The target, a putative integron gene cassette protein from bacteria: MQNNDGIGLMNDTKWDELRIAMYEYPQTLMWRTKDIENGYISEWDAEWYYHFRPSLNSYKTIEWVEILIDDEQTKQEIIKILKKIHVPGEVEETIIRVYGYAKDKYVDYI

The starting antibody Fv: VH: QVQLVQSGAEVKKPGSSVKVSCKASGGTSSKSVVSWVRQAPGQGLEWMGSILPFSQSTNYAQKFQGRVTITADESTSTAYMELSSLRSEDTAVYYCARFQKEWGDHWGQGTLVTVSS VL: DIQMTQSPSSVSASVGDRVTITCRASQGVLIFLNWYQQKPGKAPKLLIYAADKLQSGVPSRFSGSGSGTDFTLTISSLQPEDFATYYCQQNYDEPTFGQGTKVEIK

This is the structural model for those sequences.
């Protein structure tokens, strides 16, 4: 039985670009992740730098990351950034979700 | 206008614990990460861990894992760092700091903890 | 842990001098590099984040550059209030600081 948790949609370069963009963004944005292997959804966090730690395989288990955005101007700025990186995801009213894997559905680019 | 006031200096014996408080005033945010950094006499800076009060999410330096506990009480705007199993090399000034990009960094005045027999 | 090595350990300089401090990481940290200033008996103060971003309220004579493993803090014209110890700090992984560079009056 092989791993059938879906099709990988991100590579380490795109995850690094996301970390950099969020770290550089002037406003602190909160995020949380879902684990592809066990379905665990993390608590909200504001530290974009070392929680995606390469030494702990921080990217390989990310089914998705959700970014909490409760302000329309900030949302549009983040959408522009995410389009430039070219990430797969969805835009919702207060959340932007970036997918590490396509699990049970088609995911388009933002 | 954010000010962080830490609890006073402490003298401890090896094997005991210390709990340092860090109270914020002047309008702080639960989205402001609280970090603990220490500095032994004549030495550099050492990160110990952090907490995000909004979610109570904590992260600890590997060196201190199992000995450090960081908590935050949002009702009093106070964070705490407890270090157990103290040794003489834990003698240091312990700083709290609150970081949020919108507000910059704000540091407490430091708390000297001296560990001696 | 990612080890951060600063050079030089100390600098003797005069008001008006250009001061350059370097920081080398034991492995790549992208742009996740901060610079702090600390005066004796005081808490540190953030100067630069993300390698080259000036923190609010910090004078423009401070600048940062670099990415990956090699980083530089530059003070373009040293002022009396700049005599202090400077630390680099990476937060690409578990945060670690350099050993410090003391800038002192010549």
């Amino acid at each position: 039985m092989q791993n059938n948790d879906g099709i990988g949609l991100m590579n380490d370069t795109k995850w690094d670009e996301l970390r950099i963009a969020m770290y550089e963004y002037p406003q602190t944005l909160m995020w949380r992740t879902k684990d592809i292997e066990n379905g665990y959804i993390s608590e909200w966090d504001a530290e974009w730098y070392y929680h995606f730690r390469p030494s702990l395989n921080s990217y390989k288990t990310i089914e998705w990351v959700e970014i909490l955005i409760d302000d329309e101007q900030t949302k549009q700025e983040i959408i522009k950034i995410l389009k430039k990186i070219h990430v797969p995801g969805e835009v919702e009213e207060t959340i932007i979700r970036v997918y590490g894997y396509a699990k049970d559905k088609y995911v388009d680019y933002i | 206008q954010v000010q962080l006031v830490q609890s006073g200096a402490e003298v401890k014996k090896p094997g005991s614990s210390v709990k340092v408080s860090c109270k914020a005033s002047g309008g702080t945010s639960s989205k402001s990460v609280v970090s603990w950094v220490r500095q032994a006499p004549g030495q550099g800076l050492e990160w110990m861990g952090s907490i995000l009060p909004f979610s109570q999410s904590t992260n600890y330096a590997q060196k201190f894992q199992g000995r450090v506990t960081i908590t935050a009480d949002e009702s009093t705007s106070t964070a705490y760092m407890e270090l157990s199993s103290l040794r003489s090399e834990d003698t240091a000034v312990y700083y709290c700091a609150r970081f949020q990009k919108e507000w910059g960094d704000h540091w407490g005045q430091g708390t000297l903890v001296t560990v001696s027999s | 842990d990612i080890q951060m090595t600063q050079s030089p350990s100390s600098v003797s300089a005069s008001v008006g001098d250009r001061v350059t401090i370097t920081c080398r990481a034991s492995q790549g940290v992208l742009i996740f590099l901060n610079w702090y200033q600390q005066k004796p008996g005081k808490a540190p103060k953030l100067l630069i984040y993300a390698a080259d971003k000036l923190q609010s309220g910090v004078p423009s004579r401070f600048s940062g550059s670099g990415s990956g493993t090699d980083f530089t803090l530059t003070i373009s014209s040293l002022q009396p209030e700049d005599f202090a110890t400077y630390y680099c700090q990476q937060n690409y992984d578990e945060p670690t600081f350099g050993q410090g560079t003391k800038v002192e009056i010549k």

Residues are numbered sequentially along each chain, not by an antibody scheme. Every structure and change in binding described here was computed from a model of the complex, and none was measured.

The light chain lay against a target helix bearing D16, R19, I20, Y23 and E24, and also reached target Y49, Y50 and R53. Heavy-chain CDR-H2 covered target M30, the loop from W44 to A46, and H51, while CDR-H3 hydrogen-bonded to the target backbone between M22 and T28.

## Heavy-chain L52F with light-chain N91I

Heavy-chain L52 rested on target D45 and A46, and light-chain N91, in CDR-L3, on target Y49. Together, L52F and N91I strengthened predicted binding, and this mutant became the parent sequence.

F52 kept the leucine's contacts and extended to target M30. I91 stayed on target Y49 and gained a main-chain hydrogen bond with the backbone of target Y50. Better hydrophobic packing at either site could account for the gain, so neither mutation can be credited alone.

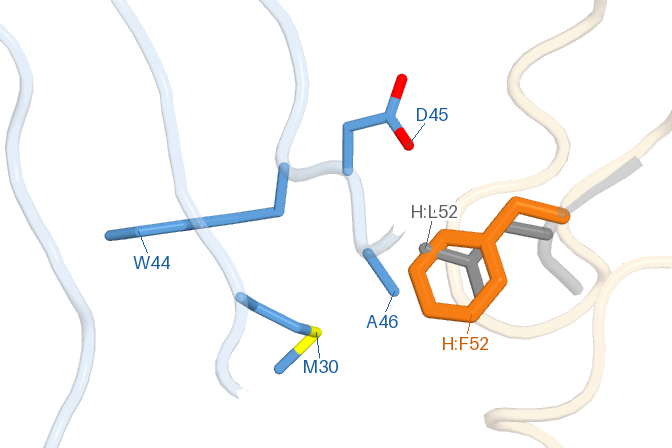
Heavy-chain L52F beside target M30, W44, D45 and A46, with the old side chain gray, the new one orange and the target residues blue. Dashes in these pictures mark polar contacts in a single prediction; only those that persist from model to model count as bonds in the text.

## Light-chain F32E with I91P

Light-chain F32, in CDR-L1, sat among target R19, I20, Y23 and Y49, while I91 met target Y49 and the Y50 backbone. With F32E and I91P in place, the target was predicted to be engaged far less well than by the parent sequence, which was kept.

The antibody could not be placed reliably. Glutamate brings charge to a largely nonpolar patch, and proline constrains the backbone and lacks an amide hydrogen, so both were plausible causes.

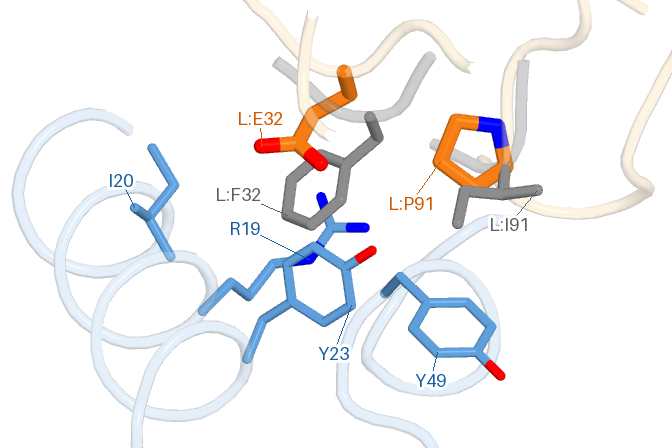
Light-chain F32E and I91P laid onto the parent's pose, with target R19, I20, Y23 and Y49.

## Light-chain Y92D

Light-chain Y92, in CDR-L3, leaned on target R19 and hydrogen-bonded to it through its own backbone. When Y92D was introduced, modelled binding improved, and the mutation was carried forward.

The aspartate retained the backbone bond and formed salt bridges with target R19 and R53, so charge complementarity was the likely benefit. Elsewhere, heavy-chain N59 gained contact with target Y50, while hydrogen bonds from heavy-chain S50 to target H51 and from heavy-chain S55 to the target W44 backbone were lost.

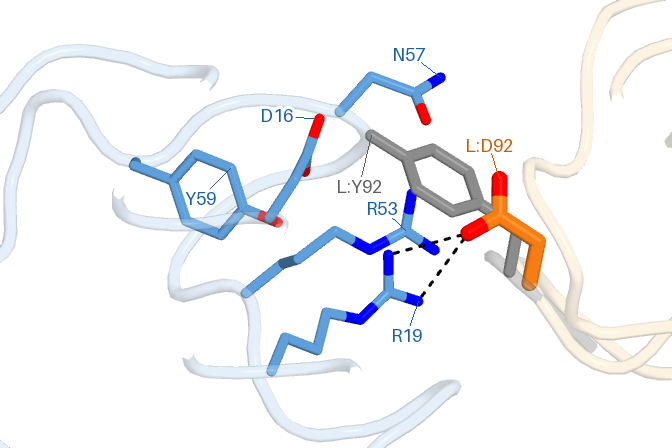
Light-chain Y92D with target D16, R19, R53, N57 and Y59.

## Heavy-chain E102D

Heavy-chain E102, in CDR-H3, lay against target Q27. From the prediction, it seemed that E102D left affinity about where it was, and the mutation was not adopted.

The shorter acid only grazed target P26, and heavy-chain S55 recovered its bond to the target W44 backbone. Either the Q27 contact was worth little or the recovered bond offset its loss.

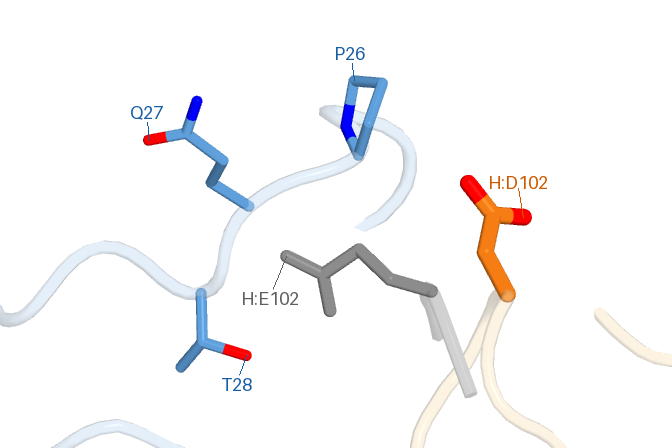
Heavy-chain E102D with target P26, Q27 and T28.

## Heavy-chain F52Y with light-chain I91E

Heavy-chain F52 now covered target M30, W44, D45 and A46, and light-chain I91 touched target Y23 and Y49 and bonded to the Y50 backbone. Once the antibody acquired F52Y and I91E, the complex was expected to be much less stable, so the parent sequence stood.

No dependable binding mode emerged. Burying a carboxylate against the target's tyrosines could be costly, as could fitting a hydroxyl into the heavy-chain contact, but the two effects were not separated.

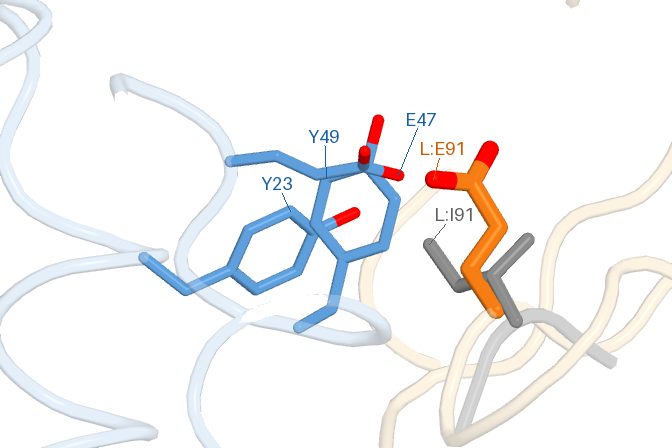
Light-chain I91E laid onto the parent's pose, with target Y23, E47 and Y49.

## Heavy-chain N59Y

Heavy-chain N59, in CDR-H2, touched target Y50 and H51 and hydrogen-bonded to the histidine. The mutant carrying N59Y outperformed the parent sequence in predicted binding and replaced it.

The tyrosine lay against target H51 and hydrogen-bonded to target D45. Heavy-chain W47 also settled onto target Y50, and heavy-chain K31 onto target T28, bonding to its backbone. The longer side chain probably bridged this part of the interface better, though the changes elsewhere may have contributed.

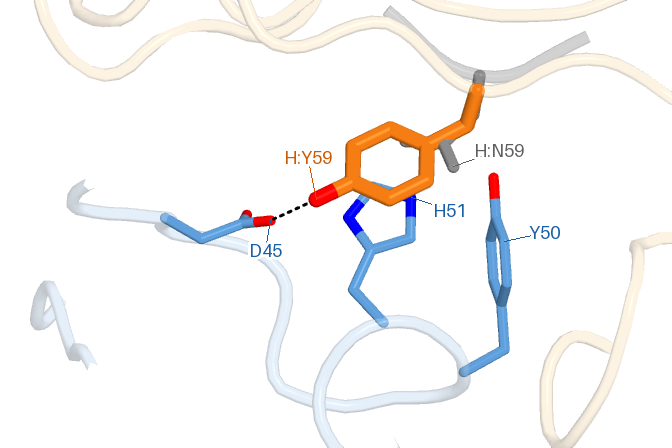
Heavy-chain N59Y with target D45, Y50 and H51.

## Heavy-chain S55K with light-chain A50F

Heavy-chain S55, in CDR-H2, touched target E43 and bonded to the W44 backbone, and light-chain A50, in CDR-L2, sat against target Y23. S55K and A50F together greatly weakened computed binding, and neither was kept.

The modelled complex was too uncertain to interpret. Both mutations put a large side chain where a small one already reached the target, so crowding at either site is a reasonable guess.

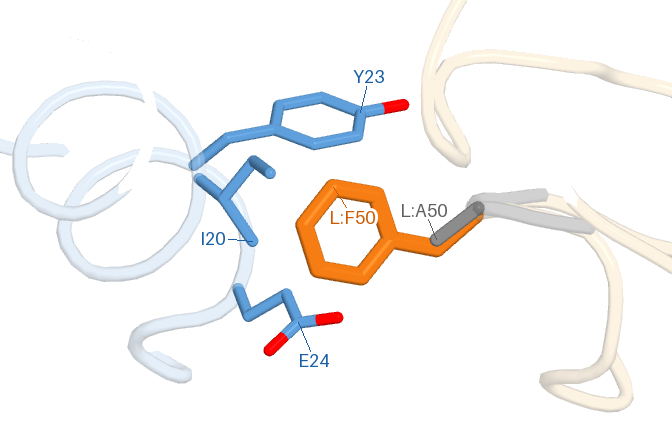
Light-chain A50F laid onto the parent's pose, with target I20, Y23 and E24.

## Heavy-chain S55R

Here only heavy-chain S55, the partner of target E43 and the W44 backbone, was changed. With S55R in place, the target was engaged far more poorly in the prediction, and the serine stayed.

The arginine lay on target W44 without the backbone bond and made no salt bridge to E43. Heavy-chain F54 came off target W44, and heavy-chain E102 lost its packing against target T28. The position apparently suited a small hydrogen-bonding residue, with extra bulk unsettling other contacts.

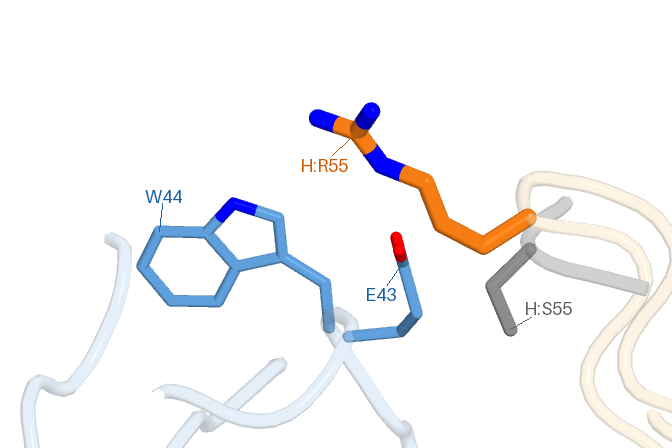
Heavy-chain S55R with target E43 and W44.

## Light-chain A50N

Light-chain A50 offered only a methyl side chain to target Y23. When A50N was introduced, predicted binding declined, and the parent sequence was retained.

The asparagine still touched target Y23 and added a hydrogen bond to E24, but light-chain I31 lost target Y23 and light-chain K53 lost target E24. The new bond presumably did not repay the disturbed packing around it.

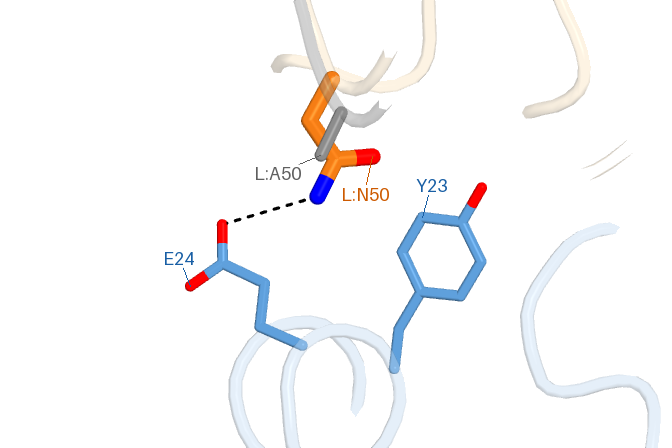
Light-chain A50N with target Y23 and E24.

## Heavy-chain F52N

Heavy-chain F52 spanned target M30, W44, D45 and A46. F52N appeared to leave computed affinity lower, so the phenylalanine remained.

The asparagine merely brushed target D45 and A46. Heavy-chain K31 lost its bond to the target T28 backbone and a salt bridge with target D70, and heavy-chain S55 lost its bond to target W44. The ring probably both filled this space and helped seat the heavy chain.

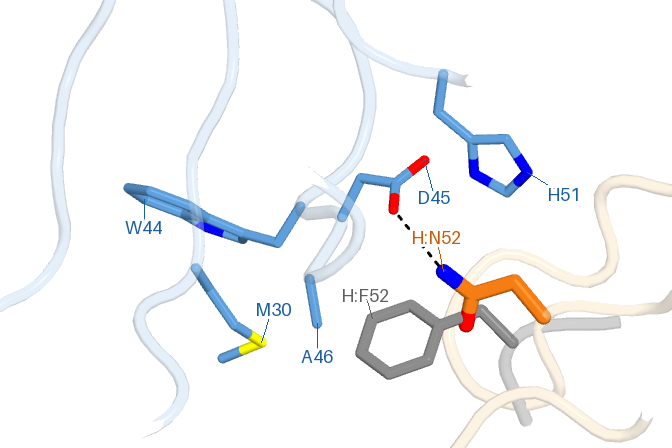
Heavy-chain F52N with target M30, W44, D45, A46 and H51.

## Heavy-chain Y59R

Heavy-chain Y59 bonded to target D45 and rested on H51. With the antibody acquiring Y59R, the complex was predicted to be about as stable as before, and the tyrosine was kept.

The arginine lay along target Y50 and H51. Light-chain E94 gained contact with target Y50, while heavy-chain K31 lost its salt bridge to target D70. The D45 bond therefore looked dispensable when another long side chain covered H51.

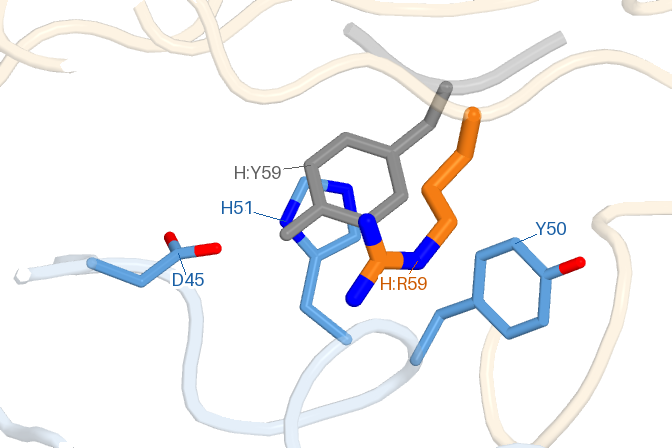
Heavy-chain Y59R with target D45, Y50 and H51.

## Heavy-chain F54Q

Heavy-chain F54, in CDR-H2, contacted target M30 and W44. The mutant carrying F54Q roughly matched the parent sequence in modelled binding and did not displace it.

The glutamine held on to target M30 but gave up W44, which suggests that an aromatic ring mattered less here than at heavy-chain position 52.

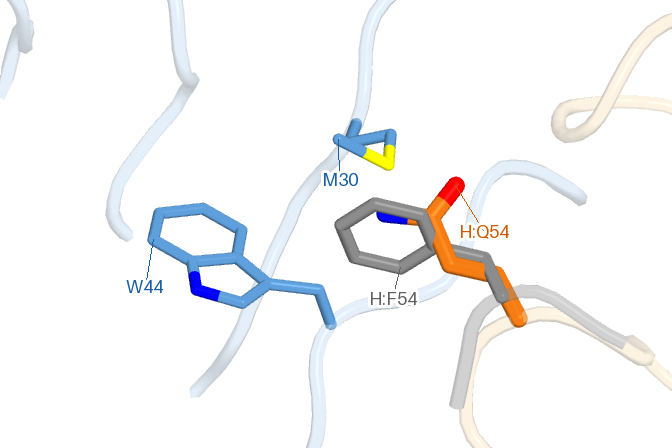
Heavy-chain F54Q with target M30 and W44.

## Heavy-chain Y59V

Heavy-chain Y59V put a short, branched side chain in place of the tyrosine that reached target D45 and H51. It sharply weakened predicted binding and was not carried forward.

The valine touched only target Y50. Heavy-chain W47 lost that same residue, and heavy-chain K31 let go of target T28. Asparagine, tyrosine and arginine had all reached target H51, so valine probably lacked the reach or polarity this position called for.

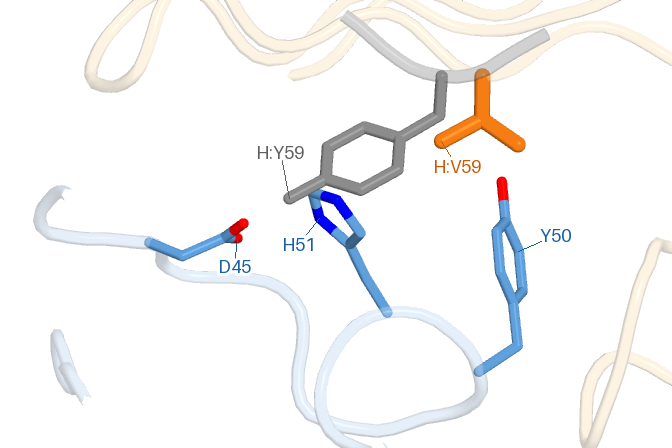
Heavy-chain Y59V with target D45, Y50 and H51.

## Heavy-chain F52G with light-chain F32I

Heavy-chain F52 lay over target M30 and W44 to A46, and light-chain F32 among target R19, I20, Y23 and Y49. With F52G and F32I in place, computed engagement of the target was far poorer, and the parent sequence stood.

The model found no convincing placement for this mutant. Removing a ring from each chain presumably left both patches underfilled, though the share of each mutation is unknown.

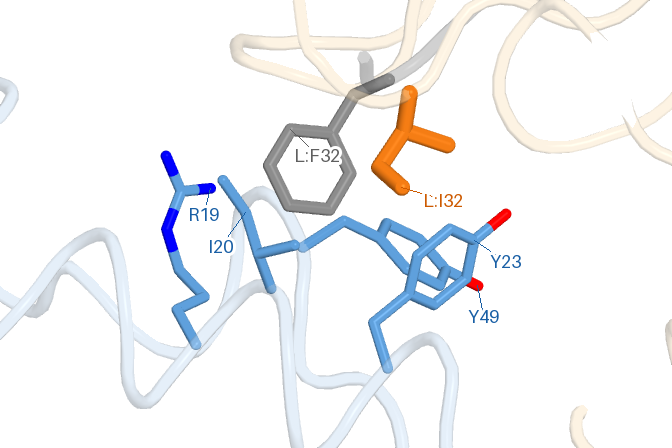
Light-chain F32I laid onto the parent's pose, with target R19, I20, Y23 and Y49.

## Light-chain F32W

Light-chain F32W enlarged the ring that met target R19, I20, Y23 and Y49. When it was introduced, predicted binding fell steeply, and the phenylalanine was retained.

The tryptophan kept target R19, I20 and Y49 but lost Y23, which now touched heavy-chain K101 and light-chain Y49. In the heavy chain, K101 lost its bond to the target Y25 backbone, K31 its salt bridge to target D70, and F54 its contact with target W44. The indole was probably too large for the site and shifted the wider interface.

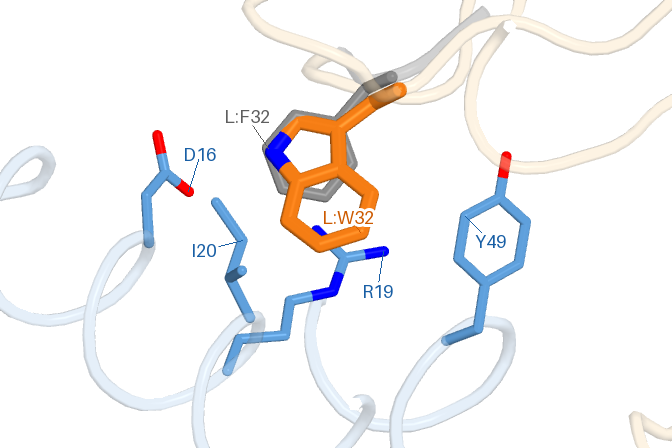
Light-chain F32W, with the parent laid onto the mutant's pose, beside target D16, R19, I20 and Y49.

## Light-chain F32E

Light-chain F32E, this time alone, put an acid in place of the ring between target R19, I20, Y23 and Y49. With this mutation, the complex was expected to be far less stable, and the parent sequence was unchanged.

There was no trustworthy structure to inspect, but any attraction to target R19 apparently could not replace the ring's packing. F32E was thus enough to explain the earlier result with I91P, leaving the proline's own effect unknown.

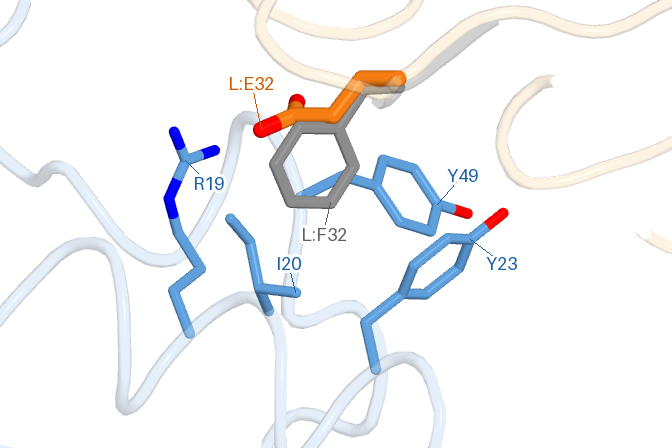
Light-chain F32E laid onto the parent's pose, with target R19, I20, Y23 and Y49.

## The resulting antibody

The best design overall: VH: QVQLVQSGAEVKKPGSSVKVSCKASGGTSSKSVVSWVRQAPGQGLEWMGSIFPFSQSTYYAQKFQGRVTITADESTSTAYMELSSLRSEDTAVYYCARFQKEWGDHWGQGTLVTVSS VL: DIQMTQSPSSVSASVGDRVTITCRASQGVLIFLNWYQQKPGKAPKLLIYAADKLQSGVPSRFSGSGSGTDFTLTISSLQPEDFATYYCQQIDDEPTFGQGTKVEIK

It carried heavy-chain L52F and N59Y with light-chain N91I and Y92D. Its interface was modelled with confidence, and its predicted binding was far better than that of the starting antibody.

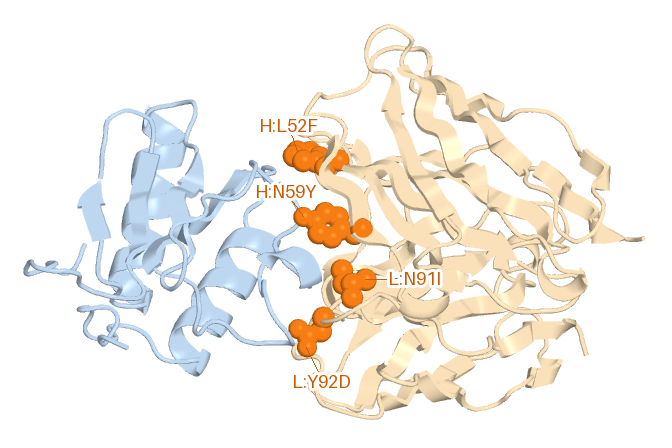
The whole final complex, with the target pale blue, the antibody pale orange and the side chains that differ from the start as orange spheres.

The predictions favored a phenylalanine anchor in each chain: light-chain F32 among target R19, I20, Y23 and Y49, and heavy-chain F52 over target M30 and W44 to A46. They also favored aspartate at light-chain 92, pairing with target R19 and R53, and a long, polar-tipped side chain, tyrosine or arginine, at heavy-chain 59 against target H51. Light-chain I91 fitted against target Y49, although it was never tested alone. Small residues were preferred at heavy-chain 55, where serine bonded to the target W44 backbone, and at light-chain 50, where alanine met target Y23. Heavy-chain 54 tolerated glutamine, and heavy-chain 102 aspartate.

The predictions argued against an acid or a larger ring at light-chain 32, asparagine at light-chain 50 or heavy-chain 52, arginine at heavy-chain 55 and valine at heavy-chain 59.